Editing an antibody Fv against a DUF3303 domain-containing protein

The target is a small DUF3303 domain-containing protein. Its site combines strand and helix surfaces with neighbouring loops, mixing hydrophobic and charged side chains.

Target sequence: MTNRIKFIWDFHGPNGKPTAEHHIKHLGEFVEAKNLQNTILGVEQITPNHHIAFLVVDKELMDSLRAILKPNRGQYYEEE

Starting Fv: VH: QVQLVQSGAEVKKPGASVKVSCKASGYSFRKYPINWMRQAPGQGLEWMGWIDLAWEETTYADKFQGRVTFTLDTSISTAYMELSRLRSDDTAVYYCARGLTEHVPRALGYWGQGTLVTVSS VL: DVVMTQSPLSLPVTLGQPASISCRSSQSVNDKYNVAYLHWYLQKPGQSPQLLIYLASNRVSGVPDRFSGSGSGTDFTLKISRVEAEDVGVYYCMQSFQAPFTFGQGTKLEIK

Predicted starting complex, target first:
């Protein structure tokens, strides 16, 4: 069973979507540069004025990546 | 439907400990921190702290630091609050609560029914 | 700690009349995006608190539209446009911008 954590960045306001999309681009570059495995990246609209960027990683990487990337919050990723 | 069901009322003597349980149902337990509050009779609400399984963090309000412990048993979706070295001014109703949604985690949308703890000699 | 101060502490109102409750914080509860981490609860007699308004102005689903919240930074207001008998209880504001999360002293609304 994969134990993964979803890092979340919150972006509020009318520019939330383009800001979240810009953030995902940088997260993708980080994932490529570090050759991270078992990742999921995305942007999600919560409301018209609240968007998130997220990065799912193996839980064992949580402490190191949290310190580098400084997400606003984290949640256990529920496997589909 | 989201539910938080707490253990029953307790009567304790000064110096004892109490452990209140909070059983969650209707949602993914591991996604949401559990907050603990108390309310002395006729008084307002006081936040005691929270436990966040995902971040592996427990935060206690300074007033309770050293006397309170929050734990989780994920196998039965249950949170626990243990308060030690009880005093008469710990008499209160104790509540557990969860955030409204996973994206509004800091607004406490779901509350347990409360557990009265009476501390008397 | 962020101190939350409510006014008034006792609020007798006539049925059908408006009511207004003020909440002030000792420091801003807004984040860098100007989202205010200020919430309003009603505790009806003998019940657990129930969330009415979150993030200053958002009504929880099922809460009547006669309830509204406004404010930002340090000054917040809960308004009830027409008080009904079921609105009796104690209203609390709460900040969750920083730990420890703190509540106002409560405003007891009662029908006179």
């Amino acid at each position: 069973m994969t134990n993964r954590i979803k890092f979340i960045w919150d972006f509020h306001g009318p520019n939330g979507k383009p800001t979240a999309e810009h953030h995902i681009k940088h997260l993708g570059e980080f994932v490529e540069a570090k050759n991270l495995q078992n990742t999921i990246l995305g942007v999600e609209q919560i409301t018209p004025n609240h968007h998130i960027a997220f990065l799912v990683v193996d839980k064992e990487l949580m402490d190191s990546l949290r310190a580098i990337l400084k997400p606003n919050r984290g949640q256990y990723y529920e496997e589909e | 439907q989201v539910q938080l069901v707490q253990s029953g009322a307790e009567v304790k003597k000064p110096g004892a400990s109490v452990k209140v349980s909070c059983k969650a149902s209707g949602y993914s337990f591991r996604k949401y921190p559990i907050n603990w509050m108390r309310q002395a009779p006729g008084q307002g609400l006081e936040w005691m702290g929270w436990i966040d399984l995902a971040w592996e963090e427990t935060t206690y309000a300074d007033k309770f630091q050293g006397r309170v412990t929050f734990t989780l048993d994920t196998s039965i979706s249950t949170a626990y609050m243990e308060l030690s070295r009880l005093r008469s001014d710990d008499t209160a109703v104790y509540y557990c609560a969860r955030g409204l949604t996973e994206h509004v985690p800091r607004a406490l949308g779901y509350w347990g029914q409360g557990t009265l703890v009476t501390v008397s000699s | 700690d962020v101190v939350m101060t409510q006014s008034p502490l006792s609020l007798p109102v006539t049925l059908g009349q408006p009511a207004s409750i003020s909440c002030r914080s000792s420091q801003s509860v807004n984040d860098k995006y100007n989202v205010a981490y200020l919430h309003w609860y009603l505790q009806k007699p003998g019940q657990s608190p129930q969330l009415l308004i979150y993030l200053a102005s958002n009504r929880v689903s099922g809460v009547p539209d006669r309830f509204s919240g406004s404010g930002s930074g340090t000054d917040f207001t809960l308004k009830i446009s027409r008080v009904e008998a079921e609105d009796v209880g104690v209203y609390y504001c709460m900040q969750s911008f920083q730990a420890p999360f703190t509540f106002g002293q409560g405003t007891k609304l009662e029908i006179k």

Every structure and binding outcome here is computed rather than measured. Numbering runs sequentially along each chain, not by an antibody scheme. Binder residues are marked heavy or light, and all others belong to the target. Each step edits the baseline, the best design so far.

1. Heavy Arg30→Gly + heavy Leu53→Gly + heavy Glu102→Thr is predicted to weaken association greatly. In the baseline, heavy Arg30 and heavy Leu53 rest against Tyr76, while heavy Glu102 makes backbone hydrogen bonds with Arg73 and Gln75. The variant cannot be placed reliably. Glycines remove contact surface and loosen loops, which may contribute.

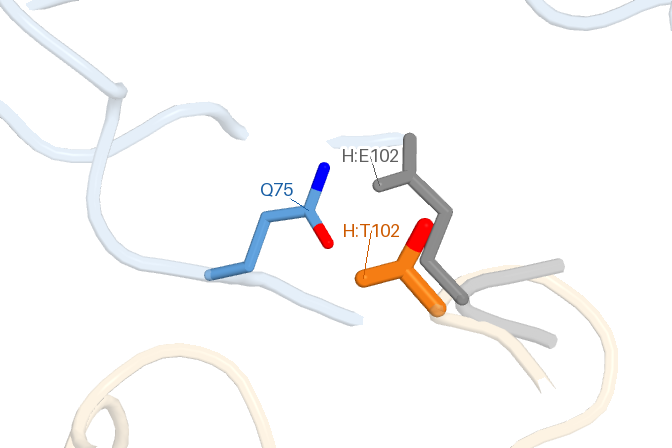
Heavy Glu102→Thr beside Gln75, with the old side chain gray, the new one orange and the target blue. Throughout, dashed lines are the polar contacts of just the one model drawn; the description keeps to bonds found in a majority of the models.

2. The heavy Ser28→Lys + heavy His103→Met + light Val35→Thr variant is expected to lose much affinity. Originally the serine hydrogen-bonds to Glu78, the histidine touches Ile46 and bonds to Arg73, and the valine meets His12. No dependable complex emerges. Methionine cannot reproduce histidine's hydrogen bonding, though any of these edits could be responsible.

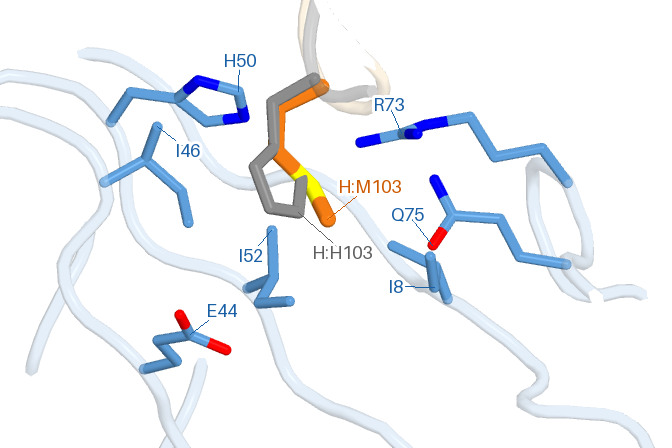
Heavy His103→Met among Ile46, His50, Arg73 and Gln75.

3. The predicted affinity with heavy Leu53→Gln + heavy Trp55→Leu trails the baseline's. Glutamine keeps the contact with Tyr76. The tryptophan lies against Ile5, Phe7, Met62, Arg66, Pro71, Arg73 and Gly74, whereas leucine retains only the arginines and glycine, adding a backbone hydrogen bond to Arg66. The smaller side chain probably leaves the hydrophobic pocket underfilled.

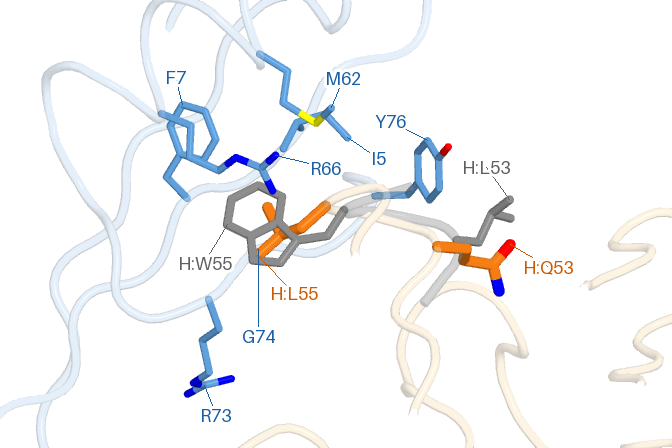
Heavy Trp55→Leu + heavy Leu53→Gln with Ile5, Phe7, Met62, Arg66 and Tyr76.

4. With heavy Glu56→Arg + heavy Glu102→Gln in place, modelled engagement is far worse. Heavy Glu56 normally forms a salt bridge with Lys59 and touches Met62, while heavy Glu102 lies along Gln75. The variant's placement is uncertain, but setting a positive arginine beside Lys59 plausibly turns attraction into repulsion.

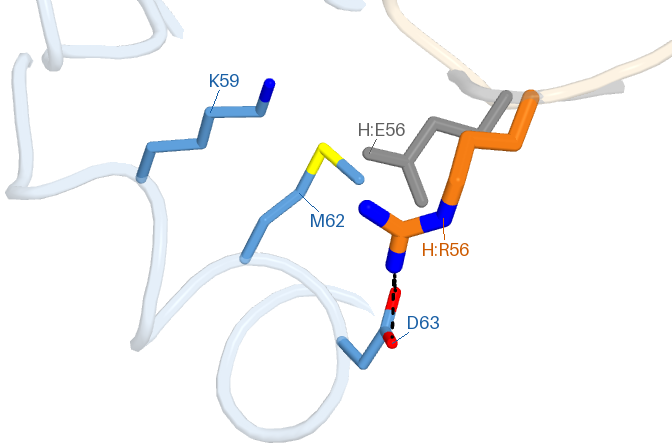
Heavy Glu56→Arg near Lys59, Met62 and Asp63.

5. Given heavy Glu57→Asp + light Val35→Asn, predicted binding stays about level. The shorter acid loses its salt bridge to Arg66, while asparagine keeps valine's His12 contact and adds hydrogen bonds to His12 and the Asp10 backbone. Elsewhere, heavy Pro105 meets Arg73, but heavy Ser28 releases Glu78 and light Tyr33 leaves His12. Gains and losses may cancel, and the starting design remains the baseline.

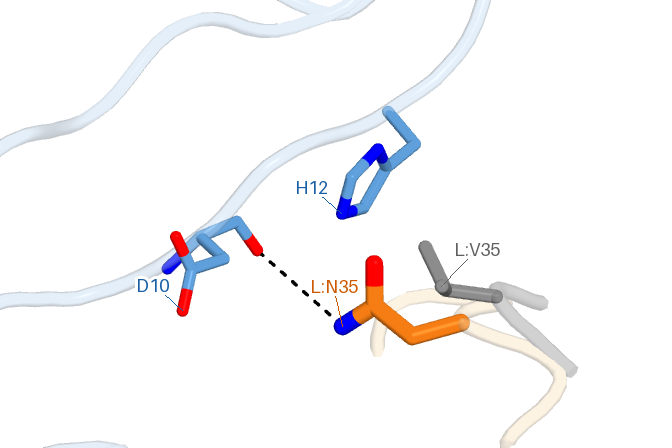
Light Val35→Asn beside Asp10 and His12, with the old binder overlaid on the new pose.

6. Heavy Arg30→Leu + light Tyr33→Ile gives a binder predicted to be far looser. The original side chains lean on Tyr76 and His12 respectively, and the variant finds no convincing orientation. Arginine and tyrosine both offer flat, partly polar groups, which may suit these target rings better than branched aliphatic ones.

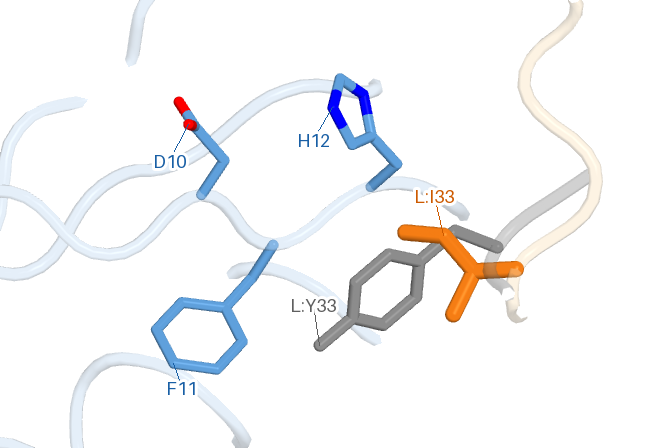
Light Tyr33→Ile near Asp10, Phe11 and His12, overlaid on the baseline pose.

7. Relative to the baseline, heavy Leu53→Phe + light Val35→Leu strengthens the computed association. The positions keep their respective partners, Tyr76 and His12, and the larger side chains may fit them more fully. Heavy Lys31 now touches Gln75 and light Tyr33 bonds to the Asp10 backbone, although heavy Glu102 loses its backbone bond to Gln75. Both edits carry forward, their separate contributions unknown.

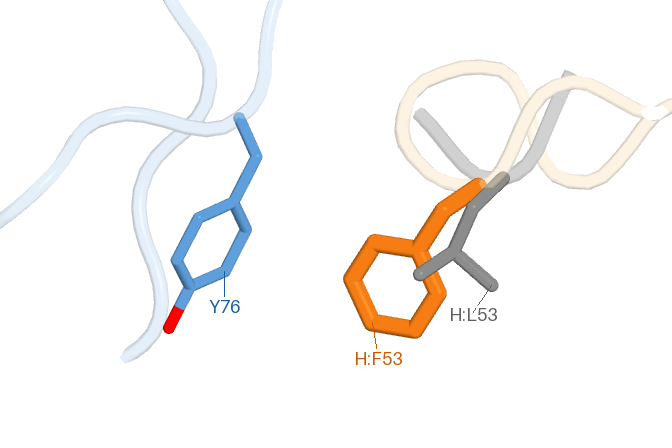
Heavy Leu53→Phe beside Tyr76.

8. The heavy Ala54→Leu + heavy Trp55→Ser + light Leu35→Thr variant is expected to lose affinity sharply. Beforehand, the alanine touches Gln75, the tryptophan fills the pocket around Phe7, and the leucine meets His12. No trustworthy arrangement results. Emptying the pocket is a likely cause, consistent with step 3, but crowding at heavy position 54 could also matter.

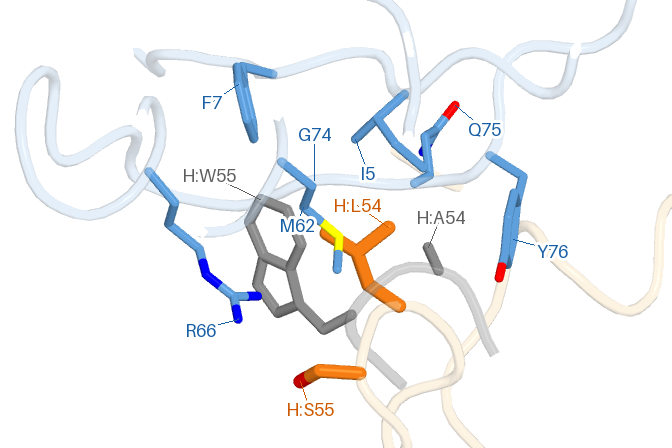
Heavy Ala54→Leu + heavy Trp55→Ser with Ile5, Phe7, Met62, Gln75 and Tyr76.

9. The modelled affinity with heavy Glu102→Asn + light Val60→Ala falls short of the baseline's. Asparagine keeps the backbone bond to Arg73 and adds hydrogen bonds to Gln75, while heavy Lys31 loses its Gln75 contact. Light position 60 has no consistent target partner before or after. Extra hydrogen bonds need not pay, and removing negative charge near Arg73 may cost more.

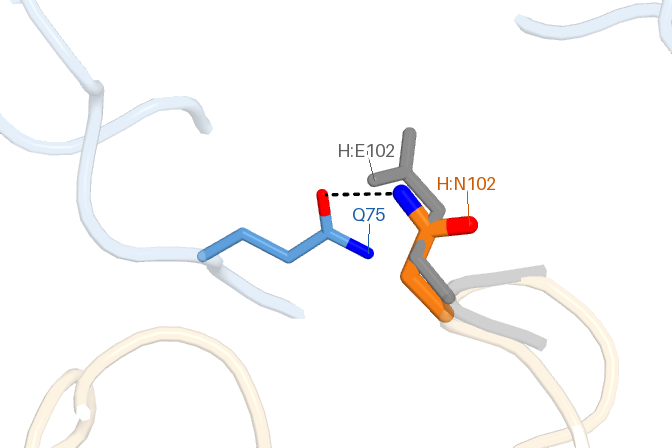
Heavy Glu102→Asn beside Gln75.

10. With heavy Glu102→Asn + heavy Leu108→Ile, the target is predicted to be engaged less well. Asparagine again adds bonds to Gln75, and neither side chain at heavy position 108 holds a target contact. The contacts do not explain the decline, but suspicion falls on the edit shared with step 9.

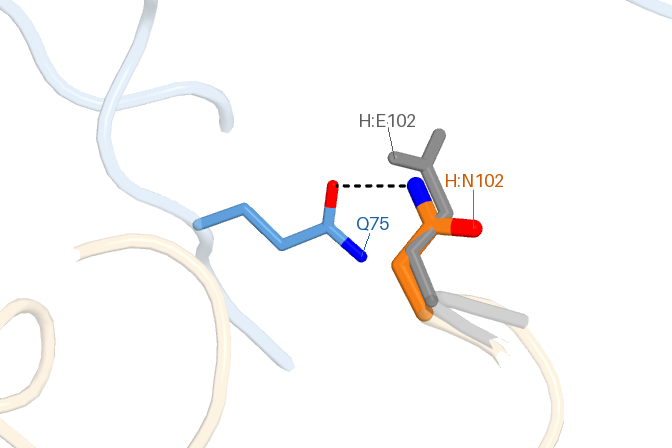
Heavy Glu102→Asn shown with Gln75.

11. Given heavy Thr101→Asp + heavy Glu102→Asn + heavy Leu108→Ile, computed binding rises. Asparagine retains the Arg73 backbone bond and adds hydrogen bonds to Arg73 and Gln75. Heavy His103 trades its Arg73 bond for contact with Thr47 and a bond to His50, while heavy Lys31 leaves Glu78. Only heavy Asp101 distinguishes this variant from step 10, so it makes the difference despite having no stable target contact. It may restore the loop's negative charge or adjust its shape. All three edits join the baseline.

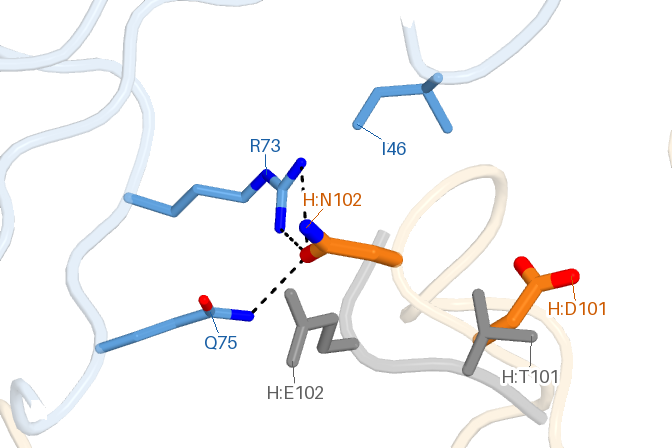
Heavy Glu102→Asn + heavy Thr101→Asp with Ile46, Arg73 and Gln75.

12. Heavy Glu56→Asp + light Phe101→Tyr yields a binder predicted to be tighter. The shorter acid preserves the Lys59 salt bridge and rests against Met62. Nearby, heavy Phe53 gains a backbone hydrogen bond to Lys59 and heavy Ala54 meets Tyr76, suggesting a better-seated loop. Light position 101 makes no lasting contact in either form, though an indirect effect is possible. Both edits are kept.

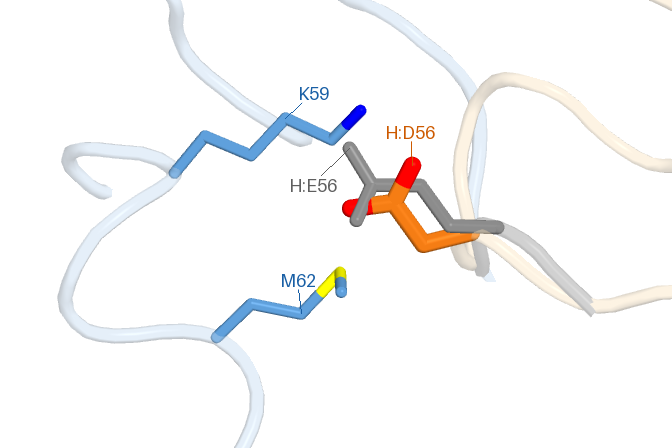
Heavy Glu56→Asp beside Lys59 and Met62.

13. Heavy Ser28→His + heavy Lys31→Thr + heavy His103→Leu greatly weakens the predicted association. In the baseline, the serine bonds to Glu78, the lysine touches Gln75 and Glu78, and the histidine nestles among Ile46, Thr47 and His50. The new geometry is unresolved. Losing positive charge near Glu78, or the hydrogen bond to His50, could each hurt.

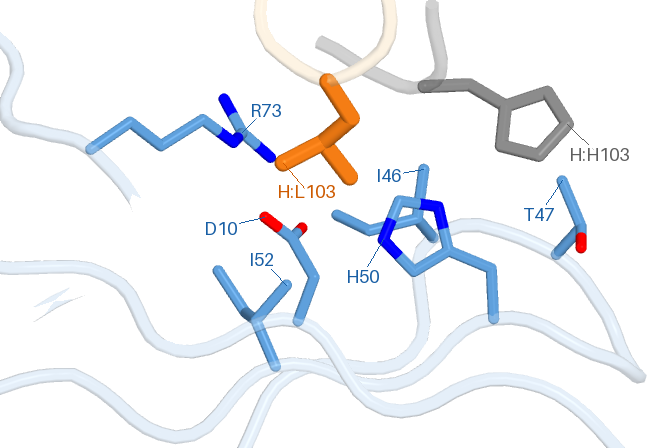
Heavy His103→Leu among Ile46, Thr47 and His50, overlaid on the baseline pose.

14. The heavy Ala54→Gln + heavy His103→Thr variant is expected to suffer a large loss of affinity. Alanine fits against Gln75 and Tyr76, where glutamine may be too bulky, and threonine is probably too short to replace histidine's reach to His50. Without a reliable bound structure, both explanations remain tentative.

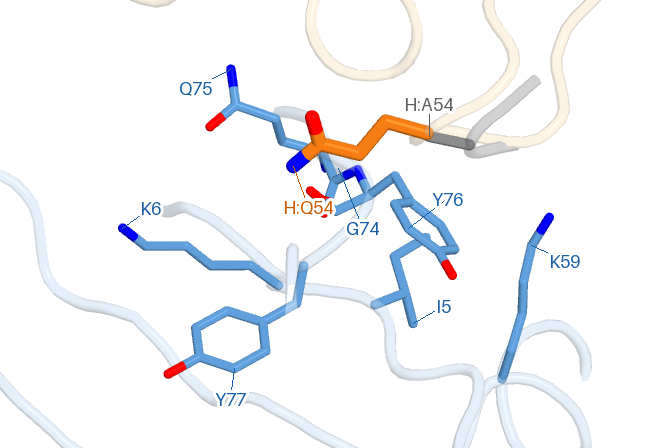
Heavy Ala54→Gln near Ile5, Gly74, Gln75 and Tyr76, overlaid on the baseline pose.

15. The computed affinity with heavy Phe53→His + heavy Asp56→Glu trails the baseline's. Histidine stays against Tyr76 and hydrogen-bonds to it, but the backbone bond to Lys59 disappears. Glutamate keeps the Lys59 salt bridge while approaching Asp63, a possible source of repulsion. Heavy Arg30 also loses its Tyr76 hydrogen bond and Glu78 salt bridge, so the cost may be spread across loops.

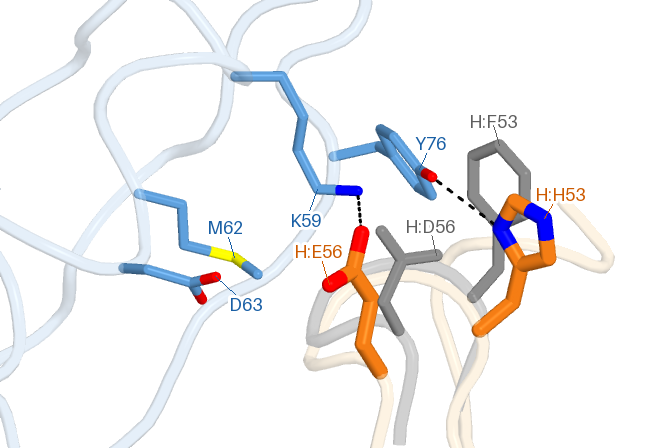
Heavy Asp56→Glu + heavy Phe53→His with Lys59, Met62, Asp63 and Tyr76.

16. With heavy Ser28→Gln + heavy Lys31→Asp in place, predicted engagement is much poorer. Both original residues contact Glu78, the serine through a hydrogen bond. The variant has no well-defined position on the target, but exchanging a positive side chain for a negative one beside this acid is plausibly repulsive.

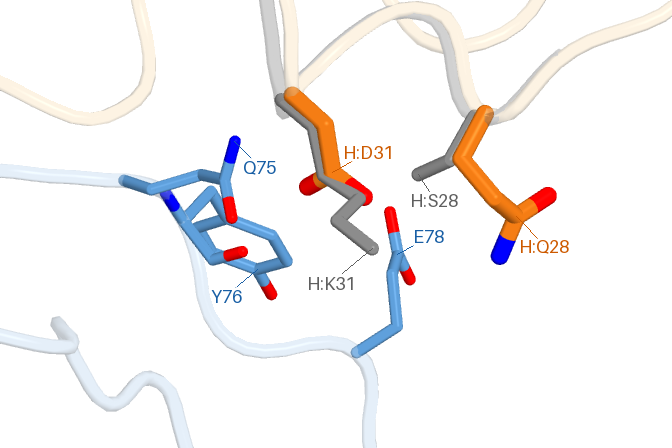
Heavy Lys31→Asp + heavy Ser28→Gln near Gln75, Tyr76 and Glu78, overlaid on the baseline pose.

17. Given heavy Phe53→Glu + heavy Asn102→Glu, modelled binding drops steeply. Heavy Glu53 touches and bonds to Tyr76 but lacks the backbone bond to Lys59, and heavy Glu102 keeps only its backbone bond to Arg73. Heavy Asp56 loses its Lys59 salt bridge and nears Asp63, while heavy Arg30 loses its bridge to Glu78. Adding acids to already acidic loops may disrupt their charge pairing.

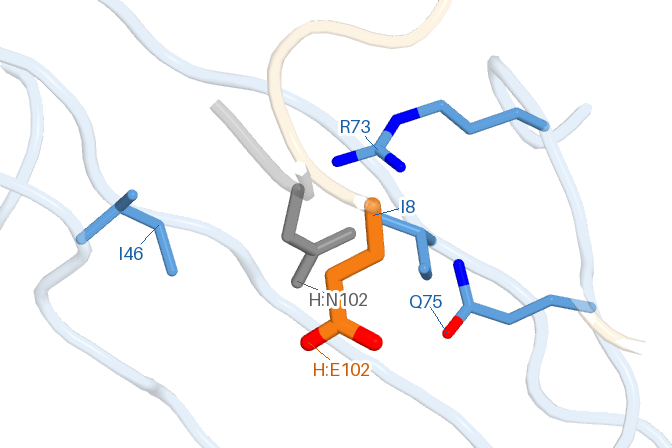
Heavy Asn102→Glu with Ile8, Ile46, Arg73 and Gln75.

The best design comes from step 12 and is predicted to bind far better than the start, with a confidently modelled interface. It carries heavy Leu53→Phe + heavy Glu56→Asp + heavy Thr101→Asp + heavy Glu102→Asn + heavy Leu108→Ile + light Val35→Leu + light Phe101→Tyr.

Final Fv: VH: QVQLVQSGAEVKKPGASVKVSCKASGYSFRKYPINWMRQAPGQGLEWMGWIDFAWDETTYADKFQGRVTFTLDTSISTAYMELSRLRSDDTAVYYCARGLDNHVPRAIGYWGQGTLVTVSS VL: DVVMTQSPLSLPVTLGQPASISCRSSQSVNDKYNLAYLHWYLQKPGQSPQLLIYLASNRVSGVPDRFSGSGSGTDFTLKISRVEAEDVGVYYCMQSFQAPYTFGQGTKLEIK

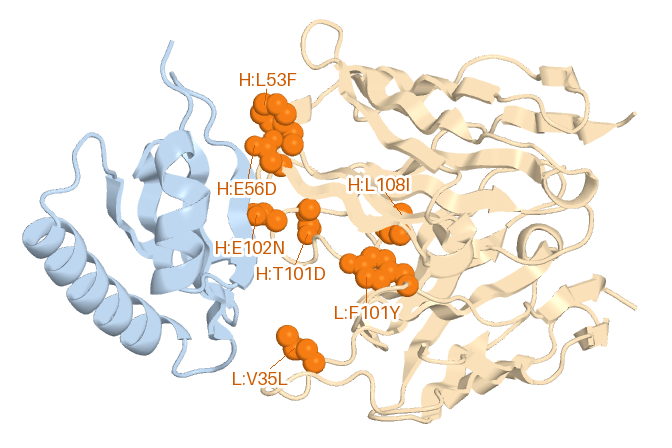
The final complex, with the target pale blue, the binder pale orange and side chains that differ from the start as orange spheres.

The predictions favor an aromatic centre, with heavy Trp55 in the pocket around Ile5, Phe7 and Met62, heavy Phe53 against Tyr76, and a small heavy Ala54 between them. Around it they favor complementary polar partners: heavy Asp56 for Lys59, heavy Glu57 for Arg66, and heavy Ser28, heavy Arg30 and heavy Lys31 for Glu78. Heavy His103 suits the Ile46 and His50 patch, while heavy Asn102 is favored only in the company of heavy Asp101. Light Tyr33 and light Leu35 cover His12.

Most edits are tested in groups, so individual preferences remain inferences. Together, the predictions argue against shrinking heavy Trp55, enlarging heavy Ala54, replacing heavy His103 or heavy Arg30, and placing like charges beside Lys59, Asp63 or Glu78.